# Nanobody substitutions at the surface of zebrafish Wdr83

The surface covered by this nanobody on zebrafish WD repeat domain-containing protein 83 (Wdr83) consisted mostly of loops, with a few strand residues among them. It mixed acidic, basic and nonpolar side chains.

Target sequence: MAFPQPRPQAPQLPQHLWRTVDCQQGAVRAVRFNADGNYLLTCGSDKSLKLWSVSRGTLLKTYSGHGYEVLDADGSYDNSQLCSCSSDKTVILWDVASGQVTRKLRGHAGKVNCVQFNEEATVMLSGSIDGTVRCWDTRSRRMEPIQILDESQDGISSLKVSEHELLTGSVDGRVRRYDLRMGQLQVDYIGSPITCVCFSRDGQCTLSSSLDSTVRLLDKSTGEMLGEYSGHVNKGYKLDCCLTDKDTHVLSCSEDGHVYYWDLVEGSLTLKLPVGKAVVQSLSFHPTEPRLLTSMEGRVQVWGAEPEDAAENES

Starting nanobody: QVQLVETGGGLVQPGGSLRLSCTASGFKFRSYWMSWVRQAPGKGLEWLSGISSGWTYTYYADSVKGRFTISRDNAKNTLYLQMNSLQPDDTAVYFCARLPDKWILPYGSFDYWGQGTQVTVSS

Co-folded model of the target and the binder:
């Protein structure tokens, strides 16, 4: 008897369109899952932030209060609060249930490109074209930031928080990792304007996208480049990148209307997902399942690993 | 109230050099990406170069790469274009332009323009 080997199972990648949402927000600048992946946030060029049910595809609430485009948003772990940032130079903290503005935080000298809660939602962090990252206490009535990080020589494009670490990407071509507990800073020089940063799910790597149309994976502890992924188009837009729920693939938006998937380890292109004929500006990967959000112009799409059965949607 | 005023144009011989300046007022200059564009007689607008708000990123059209250098002085609210190895087909009105508050690279994306400065390359 031959020694049969089990056929390797292909990774399940979200490539089947489940839902299209016409958000009626103008261009959707960012799309984000909430912490548990059951809701999604859409950041509109019409100045609105909207919250949607992922499973039903239905609008749950509209948040109005920004004076210009909403550029990014995040939900707290307990679904009680949202934060958002805008071209109006403000960061807003929202109460989810009431839709009311809890805080409207000023201080940035230019548009605010990115915003995120820390894990406990005790702090909001915001990054601006003014080159600063500002830290805001969510529980305090103070309207001043509790800290300003000004090491960057150019605008901040992206930030992510994991436990006690802050990862930032700057137009100055540097990815910076702050240990907020120990007050340490590590700098990795990429050499081209950074458009998006994130941590790997296991916390051992960092991922960055840049305007040289290249996504790079670095070892967090040593700074050594572990992977380089190209073939997509990123020359003029702040495009998102991410890792899959199991850290098997690297994804990137592209100006050519596709989302690109590369095998993390081999670096080979696995899938070139056709989203449409315009810039795919934003994406968000589900925290635990193979499910992807994309935004292209005013349209958000939900992608799954299997074709969605209409009978299953009704059950 | 946004104002962009270009200076430094003039007549120069082929192979010569010229430095353009653009003085900005009425907005926070340091918070905006800026560009130079030009319009030759009888032709449309041609994007030439751009620079990030913090000055660390510069980029160029193929037609001027290696010959032109964009720079800025955020303390003086001034944008510059150093033009070397000028040829007669560089003759145009040169404009300083402000990119809008989006990351959108060039041509057709600008929200404010200067009045322009004439550059003429002729013997």
């Amino acid at each position: 008897m031959a020694f049969p080997q089990p056929r390797p199972q292909a990774p399940q990648l979200p490539q089947h369109l489940w839902r299209t949402v016409d958000c009626q927000q103008g261009a959707v600048r960012a799309v984000r899952f909430n912490a548990d992946g059951n809701y999604l946030l859409t950041c509109g060029s019409d100045k609105s932030l909207k919250l949607w049910s992922v499973s039903r595809g239905t609008l749950l609430k509209t948040y109005s209060g920004h004076g210009y485009e909403v550029l990014d948003a995040d939900g707290s772990y307990d679904n009680s609060q949202l934060c958002s940032c805008s071209s109006d130079k403000t960061v807003i903290l929202w109460d989810v249930a009431s839709g009311q503005v809890t805080r409207k935080l000023r201080g940035h000298a230019g548009k605010v490109n990115c915003v995120q809660f820390n894990e406990e939602a005790t702090v909001m962090l915001s990054g601006s074209i003014d080159g600063t990252v500002r830290c805001w206490d969510t529980r305090s009535r103070r309207m001043e930031p509790i800290q300003i990080l000004d090491e960057s020589q150019d605008g901040i494009s992206s930030l992510k928080v994991s436990e006690h670490e802050l990862l930032t990407g700057s137009v100055d071509g540097r990815v910076r990792r702050y240990d907020l507990r120990m007050g340490q800073l590590q700098v990795d020089y990429i050499g081209s304007p950074i458009t998006c940063v994130c941590f790997s799910r296991d916390g051992q790597c960092t991922l960055s996208s840049s305007l040289d149309s290249t996504v790079r994976l670095l070892d967090k502890s040593t700074g050594e480049m572990l992977g380089e992924y190209s073939g997509h188009v990123n020359k003029g837009y702040k495009l998102d990148c991410c890792l899959t729920d199991k850290d098997t693939h690297v994804l990137s938006c592209s100006e050519d209307g596709h989302v690109y998937y590369w095998d993390l380890v081999e670096g080979s292109l696995t899938l070139k997902l056709p989203v449409g004929k315009a810039v795919v500006q934003s994406l968000s990967f589900h925290p635990t399942e193979p499910r992807l959000l994309t935004s292209m112009e005013g349209r958000v799409q939900v992608w799954g690993a299997e074709p969605e059965d209409a009978a299953e949607n009704e059950s | 109230q946004v104002q962009l005023v270009e200076t430094g144009g003039g007549l120069v011989q082929p192979g010569g050099s010229l430095r353009l300046s653009c003085t900005a007022s009425g907005f926070k200059f340091r918070s905006y990406w800026m560009s130079w564009v030009r319009q030759a007689p009888g032709k449309g607008l041609e994007w030439l170069s751009g620079i990030s708000s913090g000055w660390t990123y510069t980029y160029y059209a193929d037609s001027v790469k290696g010959r032109f250098t964009i720079s800025r002085d955020n303390a003086k609210n001034t944008l510059y274009l150093q033009m070397n190895s000028l040829q007669p087909d560089d003759t145009a009105v040169y404009f300083c332009a402000r990119l809008p508050d989006k990351w959108i690279l060039p041509y057709g994306s600008f929200d404010y323009w200067g009045q322009g400065t004439q550059v003429t390359v002729s013997s």

Every structure and outcome described here was computed, and none came from a binding experiment. Residues are numbered sequentially along each chain, without an antibody numbering scheme. Each mutant was built on the best design so far and compared with it.

## W103S

Binder W103, in CDR3, lay against target S157, V171, T195, Y237 and K238. With serine there, predicted affinity was lower, and tryptophan stayed. The mutant could not be placed reliably on the target, probably because serine could not replace the broad surface of the indole ring.

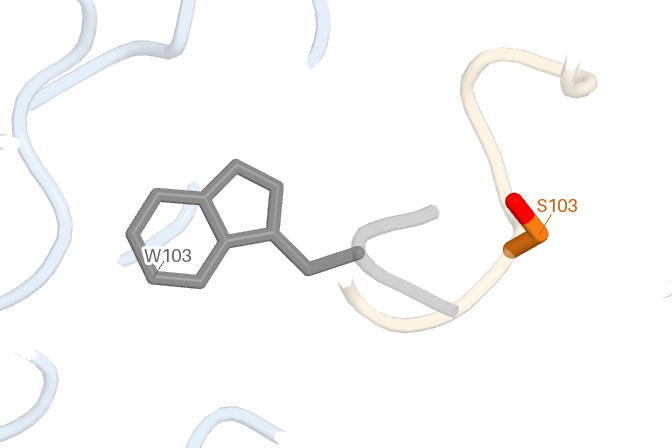
W103S with the old binder overlaid on the new pose, old side chain gray and new orange; target residues, blue in other close-ups, are too distant to be drawn. Throughout, dashed lines are the polar contacts of just the one model drawn; a bond that most other predictions lack is treated as absent in the text.

## K102E

In CDR3, K102 formed a salt bridge with target E69 but sat near the positive charge of target R29. Glutamate gave much higher predicted affinity and was carried forward. E102 paired with target K111, so reversing the charge likely relieved repulsion while supplying a different salt bridge.

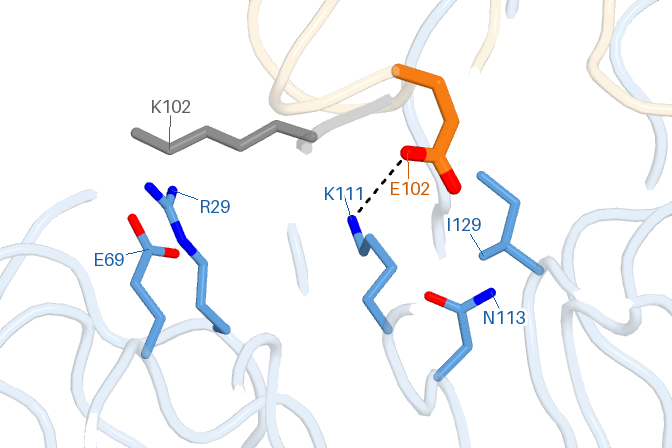
K102E with target R29, E69, K111, N113 and I129.

## K28N/Y57W

K28 in CDR1 grazed target A109, while Y57 in CDR2 rested on target P193 and L211. Predicted affinity hardly moved, and neither substitution was kept. N28 hydrogen-bonded to the A109 backbone, W57 retained only P193, and binder L105 reached target Y237. Gains and losses may have cancelled.

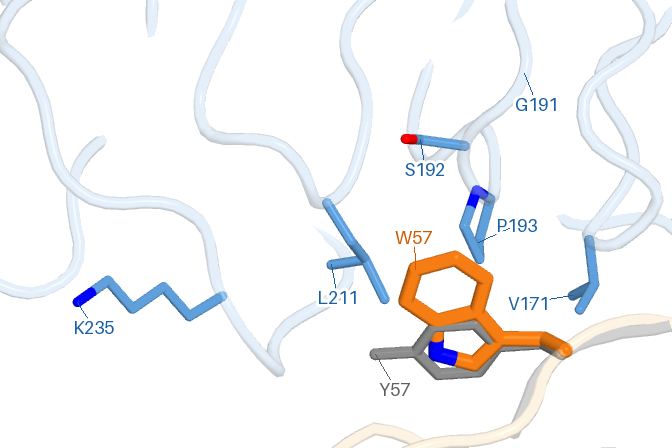
Y57W with target V171, P193, L211 and K235.

## S53D

S53 in CDR2 touched target I129 and hydrogen-bonded to its backbone and to target D154. Predicted affinity was far lower with aspartate, so serine remained. No dependable model of the complex emerged, but a carboxylate beside D154 would plausibly be repelled.

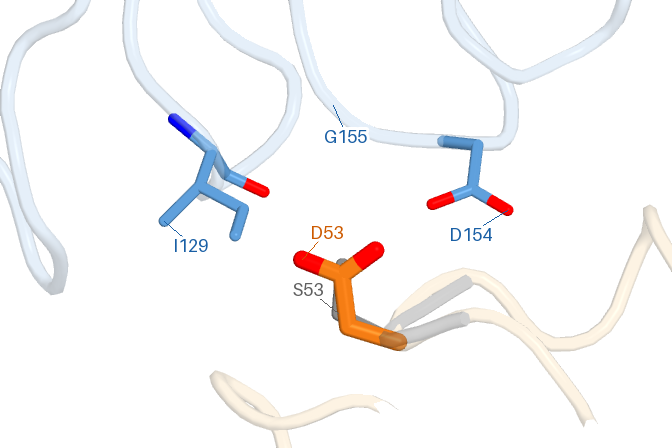
S53D with target I129, D154 and G155.

## S53Y/G54N

This mutant replaced S53, with its bonds to target I129 and D154, and neighbouring G54, whose backbone also bonded to D154. The pair was rejected for much lower predicted affinity.

Y53 lay against target I129 and V171 without serine's hydrogen bonds. N54 kept the backbone bond and added one to the backbone of target Q153. Elsewhere, binder S31 and W55 lost hydrogen bonds, and binder K28 and R30 approached the like charge of target K89. The added bulk may have shifted the nanobody, though neither substitution could be blamed alone.

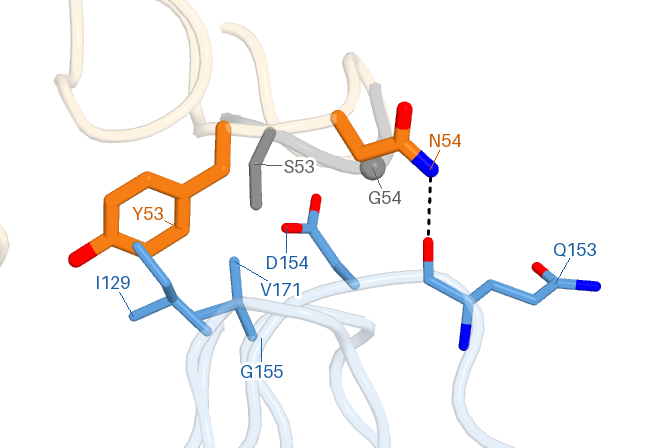
S53Y/G54N with target I129, Q153, D154, G155 and V171.

## K28M

Binder K28 made only glancing contact with target A109. Methionine left predicted affinity essentially unchanged and was not adopted. Although binder P100 and P106 gained contacts, M28 remained just as peripheral, suggesting that this side chain contributed little.

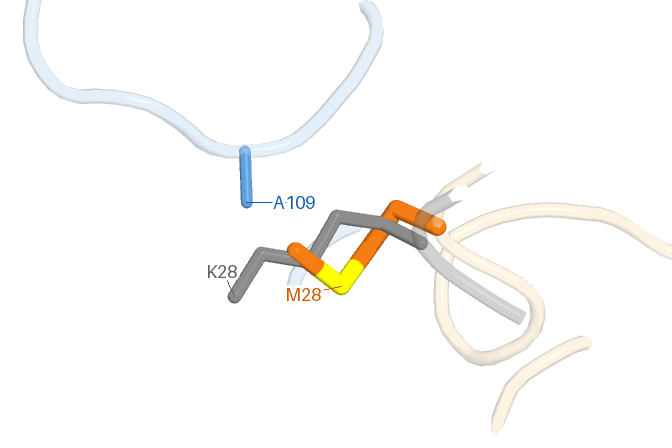
K28M with target A109.

## K28T/S31T

Both CDR1 residues met target A109, K28 faintly and S31 through a hydrogen bond to its backbone. Predicted affinity was higher, making this the best design so far.

T28 still only brushed A109. T31 traded the hydrogen bond for packing against target A109, G110 and D130, while binder S53 lost its bond to the target I129 backbone. The extra methyl group of T31 offered a likely explanation, but S31T was not tested alone.

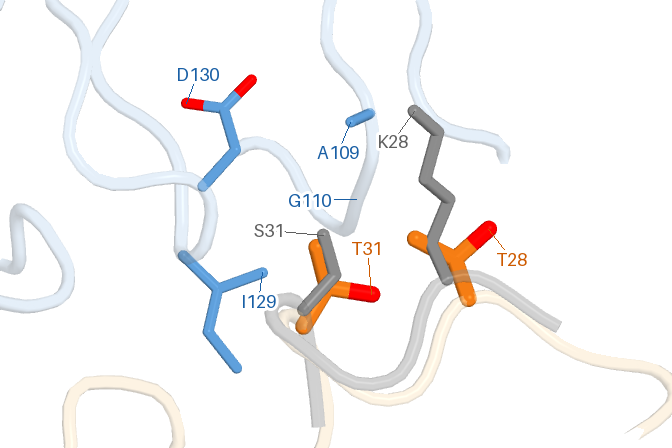
K28T/S31T with target A109, G110, I129 and D130.

## S53M/W55S

Binder S53 now touched target I129 and bonded to target D154, which also received a bond from the backbone of binder W55. This mutant had lower predicted affinity and was set aside.

M53 contacted target D130 and D154, bonding to the latter only through its backbone, and S55 preserved the existing backbone bond. Losing the hydroxyl at position 53 may have outweighed new hydrogen bonds from binder T31 and E102.

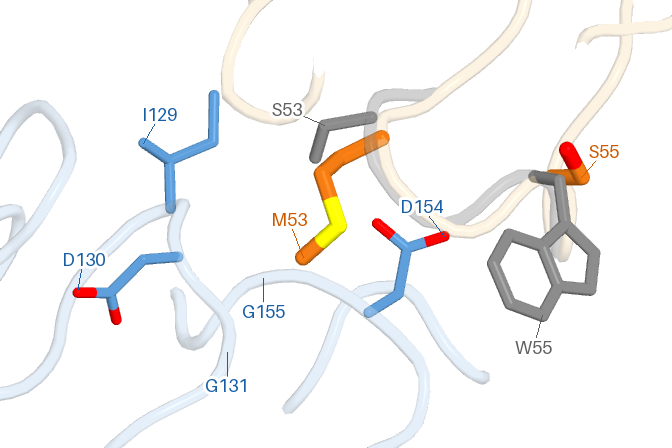
S53M/W55S with target I129, D130, G131, D154 and G155.

## Y57I/P100D

Binder Y57 spanned target P193 and L211, and the backbone of P100 in CDR3 bonded to target K111. Predicted affinity came out far lower, and both original residues stayed.

I57 touched target V171 and P193 but missed L211, while D100 kept the backbone bond. CDR3 gained backbone bonds as CDR2 lost contacts. Removing the aromatic ring, releasing proline's constraint on the loop, or both could have been responsible.

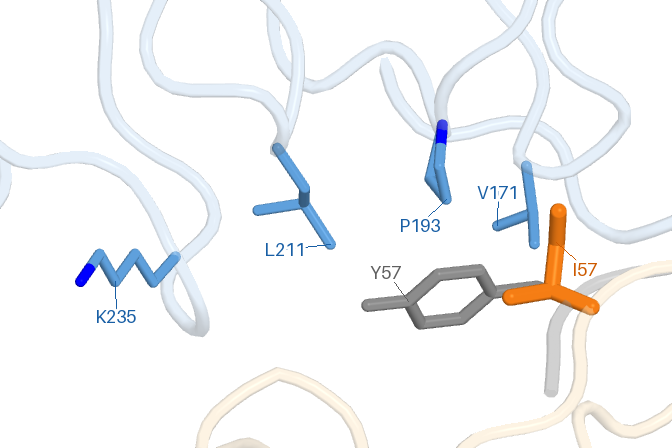
Y57I with target V171, P193, L211 and K235.

## W55K/E102I

Binder W55 bonded through its backbone to target D154, while E102 paired with target K111 and leaned on target I129. Slightly lower predicted affinity followed, and the pair was dropped.

K55 kept the backbone bond, but I102 lost the salt bridge and scarcely reached target K111 and G236. The small penalty suggested that much of the K102E benefit came from removing lysine, although the accompanying W55K clouded the comparison.

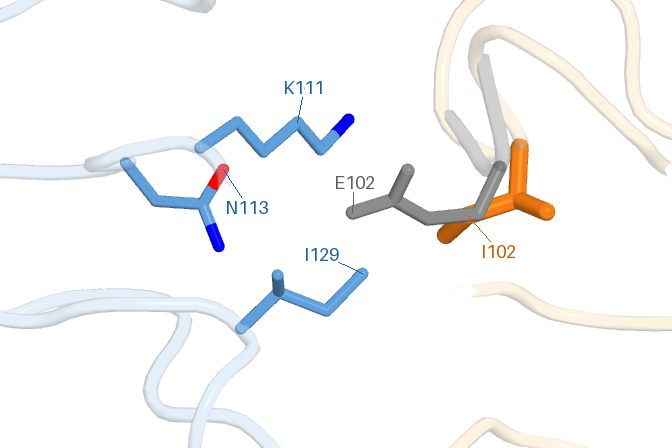
E102I with target K111, N113 and I129.

## W55G/I104E

Binder W55 offered its backbone to target D154, and I104 in CDR3 lay against target R29 and Y237. Predicted affinity was slightly higher, and both substitutions were carried forward.

G55 maintained the bond without a side chain. E104 still touched Y237 and added a backbone-to-backbone hydrogen bond with target G236. That bond may have helped, but the two contributions were not separated.

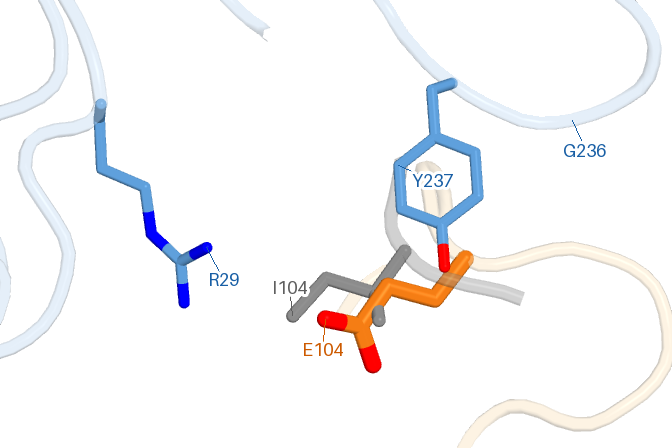
I104E with target R29, G236 and Y237.

## Y57Q

The ring of binder Y57 covered target P193 and L211. Glutamine made predicted affinity lower, so tyrosine was retained. Q57 touched target V171 and P193 and bonded to the V171 backbone, while binder D101 lost its salt bridge with target R29. Aromatic bulk probably mattered more than reaching L211, since the tryptophan-containing mutant had lost that contact without a net penalty.

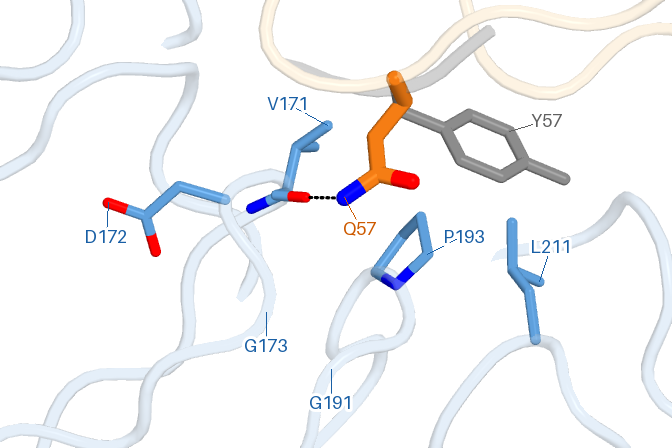
Y57Q with target V171, D172, P193 and L211.

## T56A

T56 in CDR2 contacted target Q153, D154 and D172, bonding to D154 through both backbone and side chain. Predicted affinity was about the same with alanine, which was not kept. A56 preserved the backbone bond and contact with D154 and D172, so the hydroxyl appeared dispensable.

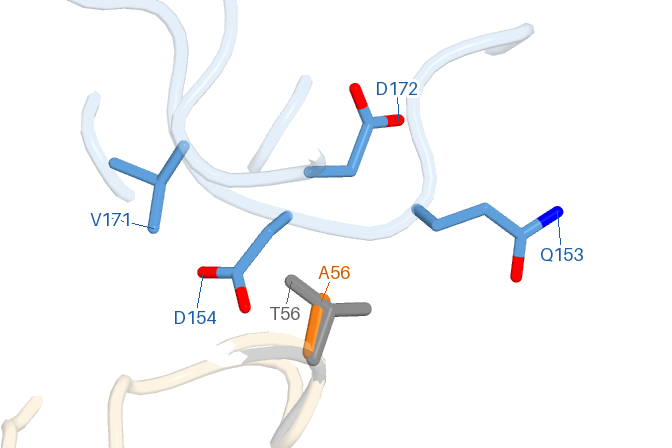
T56A with target Q153, D154, V171 and D172.

## T56Y/E104Y

Binder T56 sat among target Q153, D154 and D172, while E104 bonded to target G236 and touched target Y237. Two tyrosines brought no appreciable change in predicted affinity, and the best design so far stood.

Y56 kept the packing and backbone bond, with its side chain now bonding to Q153. Y104 moved onto target R29, L71 and Q281. Backbone bonds to G236 disappeared, perhaps offset by a new one between binder W103 and target K238.

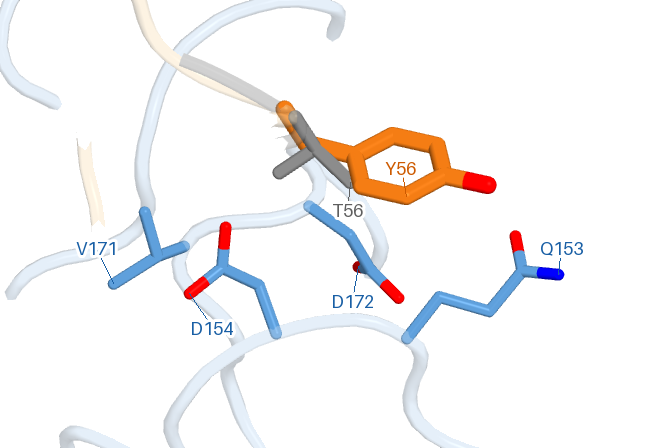
T56Y with target Q153, D154, V171 and D172.

## The overall best design

The top-ranked variant carried K28T/S31T/W55G/K102E/I104E. Its predicted affinity was far higher than that of the start, and its interface was modelled with confidence.

Its sequence: QVQLVETGGGLVQPGGSLRLSCTASGFTFRTYWMSWVRQAPGKGLEWLSGISSGGTYTYYADSVKGRFTISRDNAKNTLYLQMNSLQPDDTAVYFCARLPDEWELPYGSFDYWGQGTQVTVSS

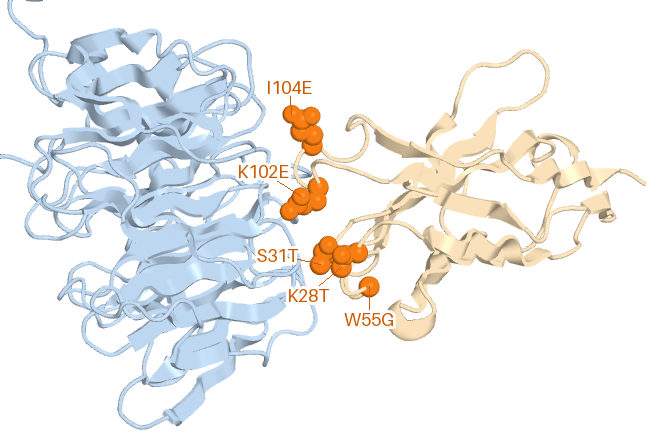
The whole complex, with the target pale blue, the binder pale orange and side chains differing from the start as orange spheres.

## What this target wants from a binder

The predictions favored a CDR2 that surrounded target D154 with hydrogen bonds from binder residues 52 to 56, with a small serine at 53. They also favored aromatic bulk, with binder W103 between target V171 and Y237 and binder Y57 over target P193. Acidic binder residues D101 and E102 complemented target R29 and K111. Packing by binder T31 and backbone bonds from binder 104 and 105 to target G236 completed the interface, though their individual value remained uncertain.

Binder positions 28, 55 and 56 appeared tolerant. The predictions argued against lysine at 102, acidic or bulky residues at 53, and smaller, nonaromatic replacements at 57 or 103.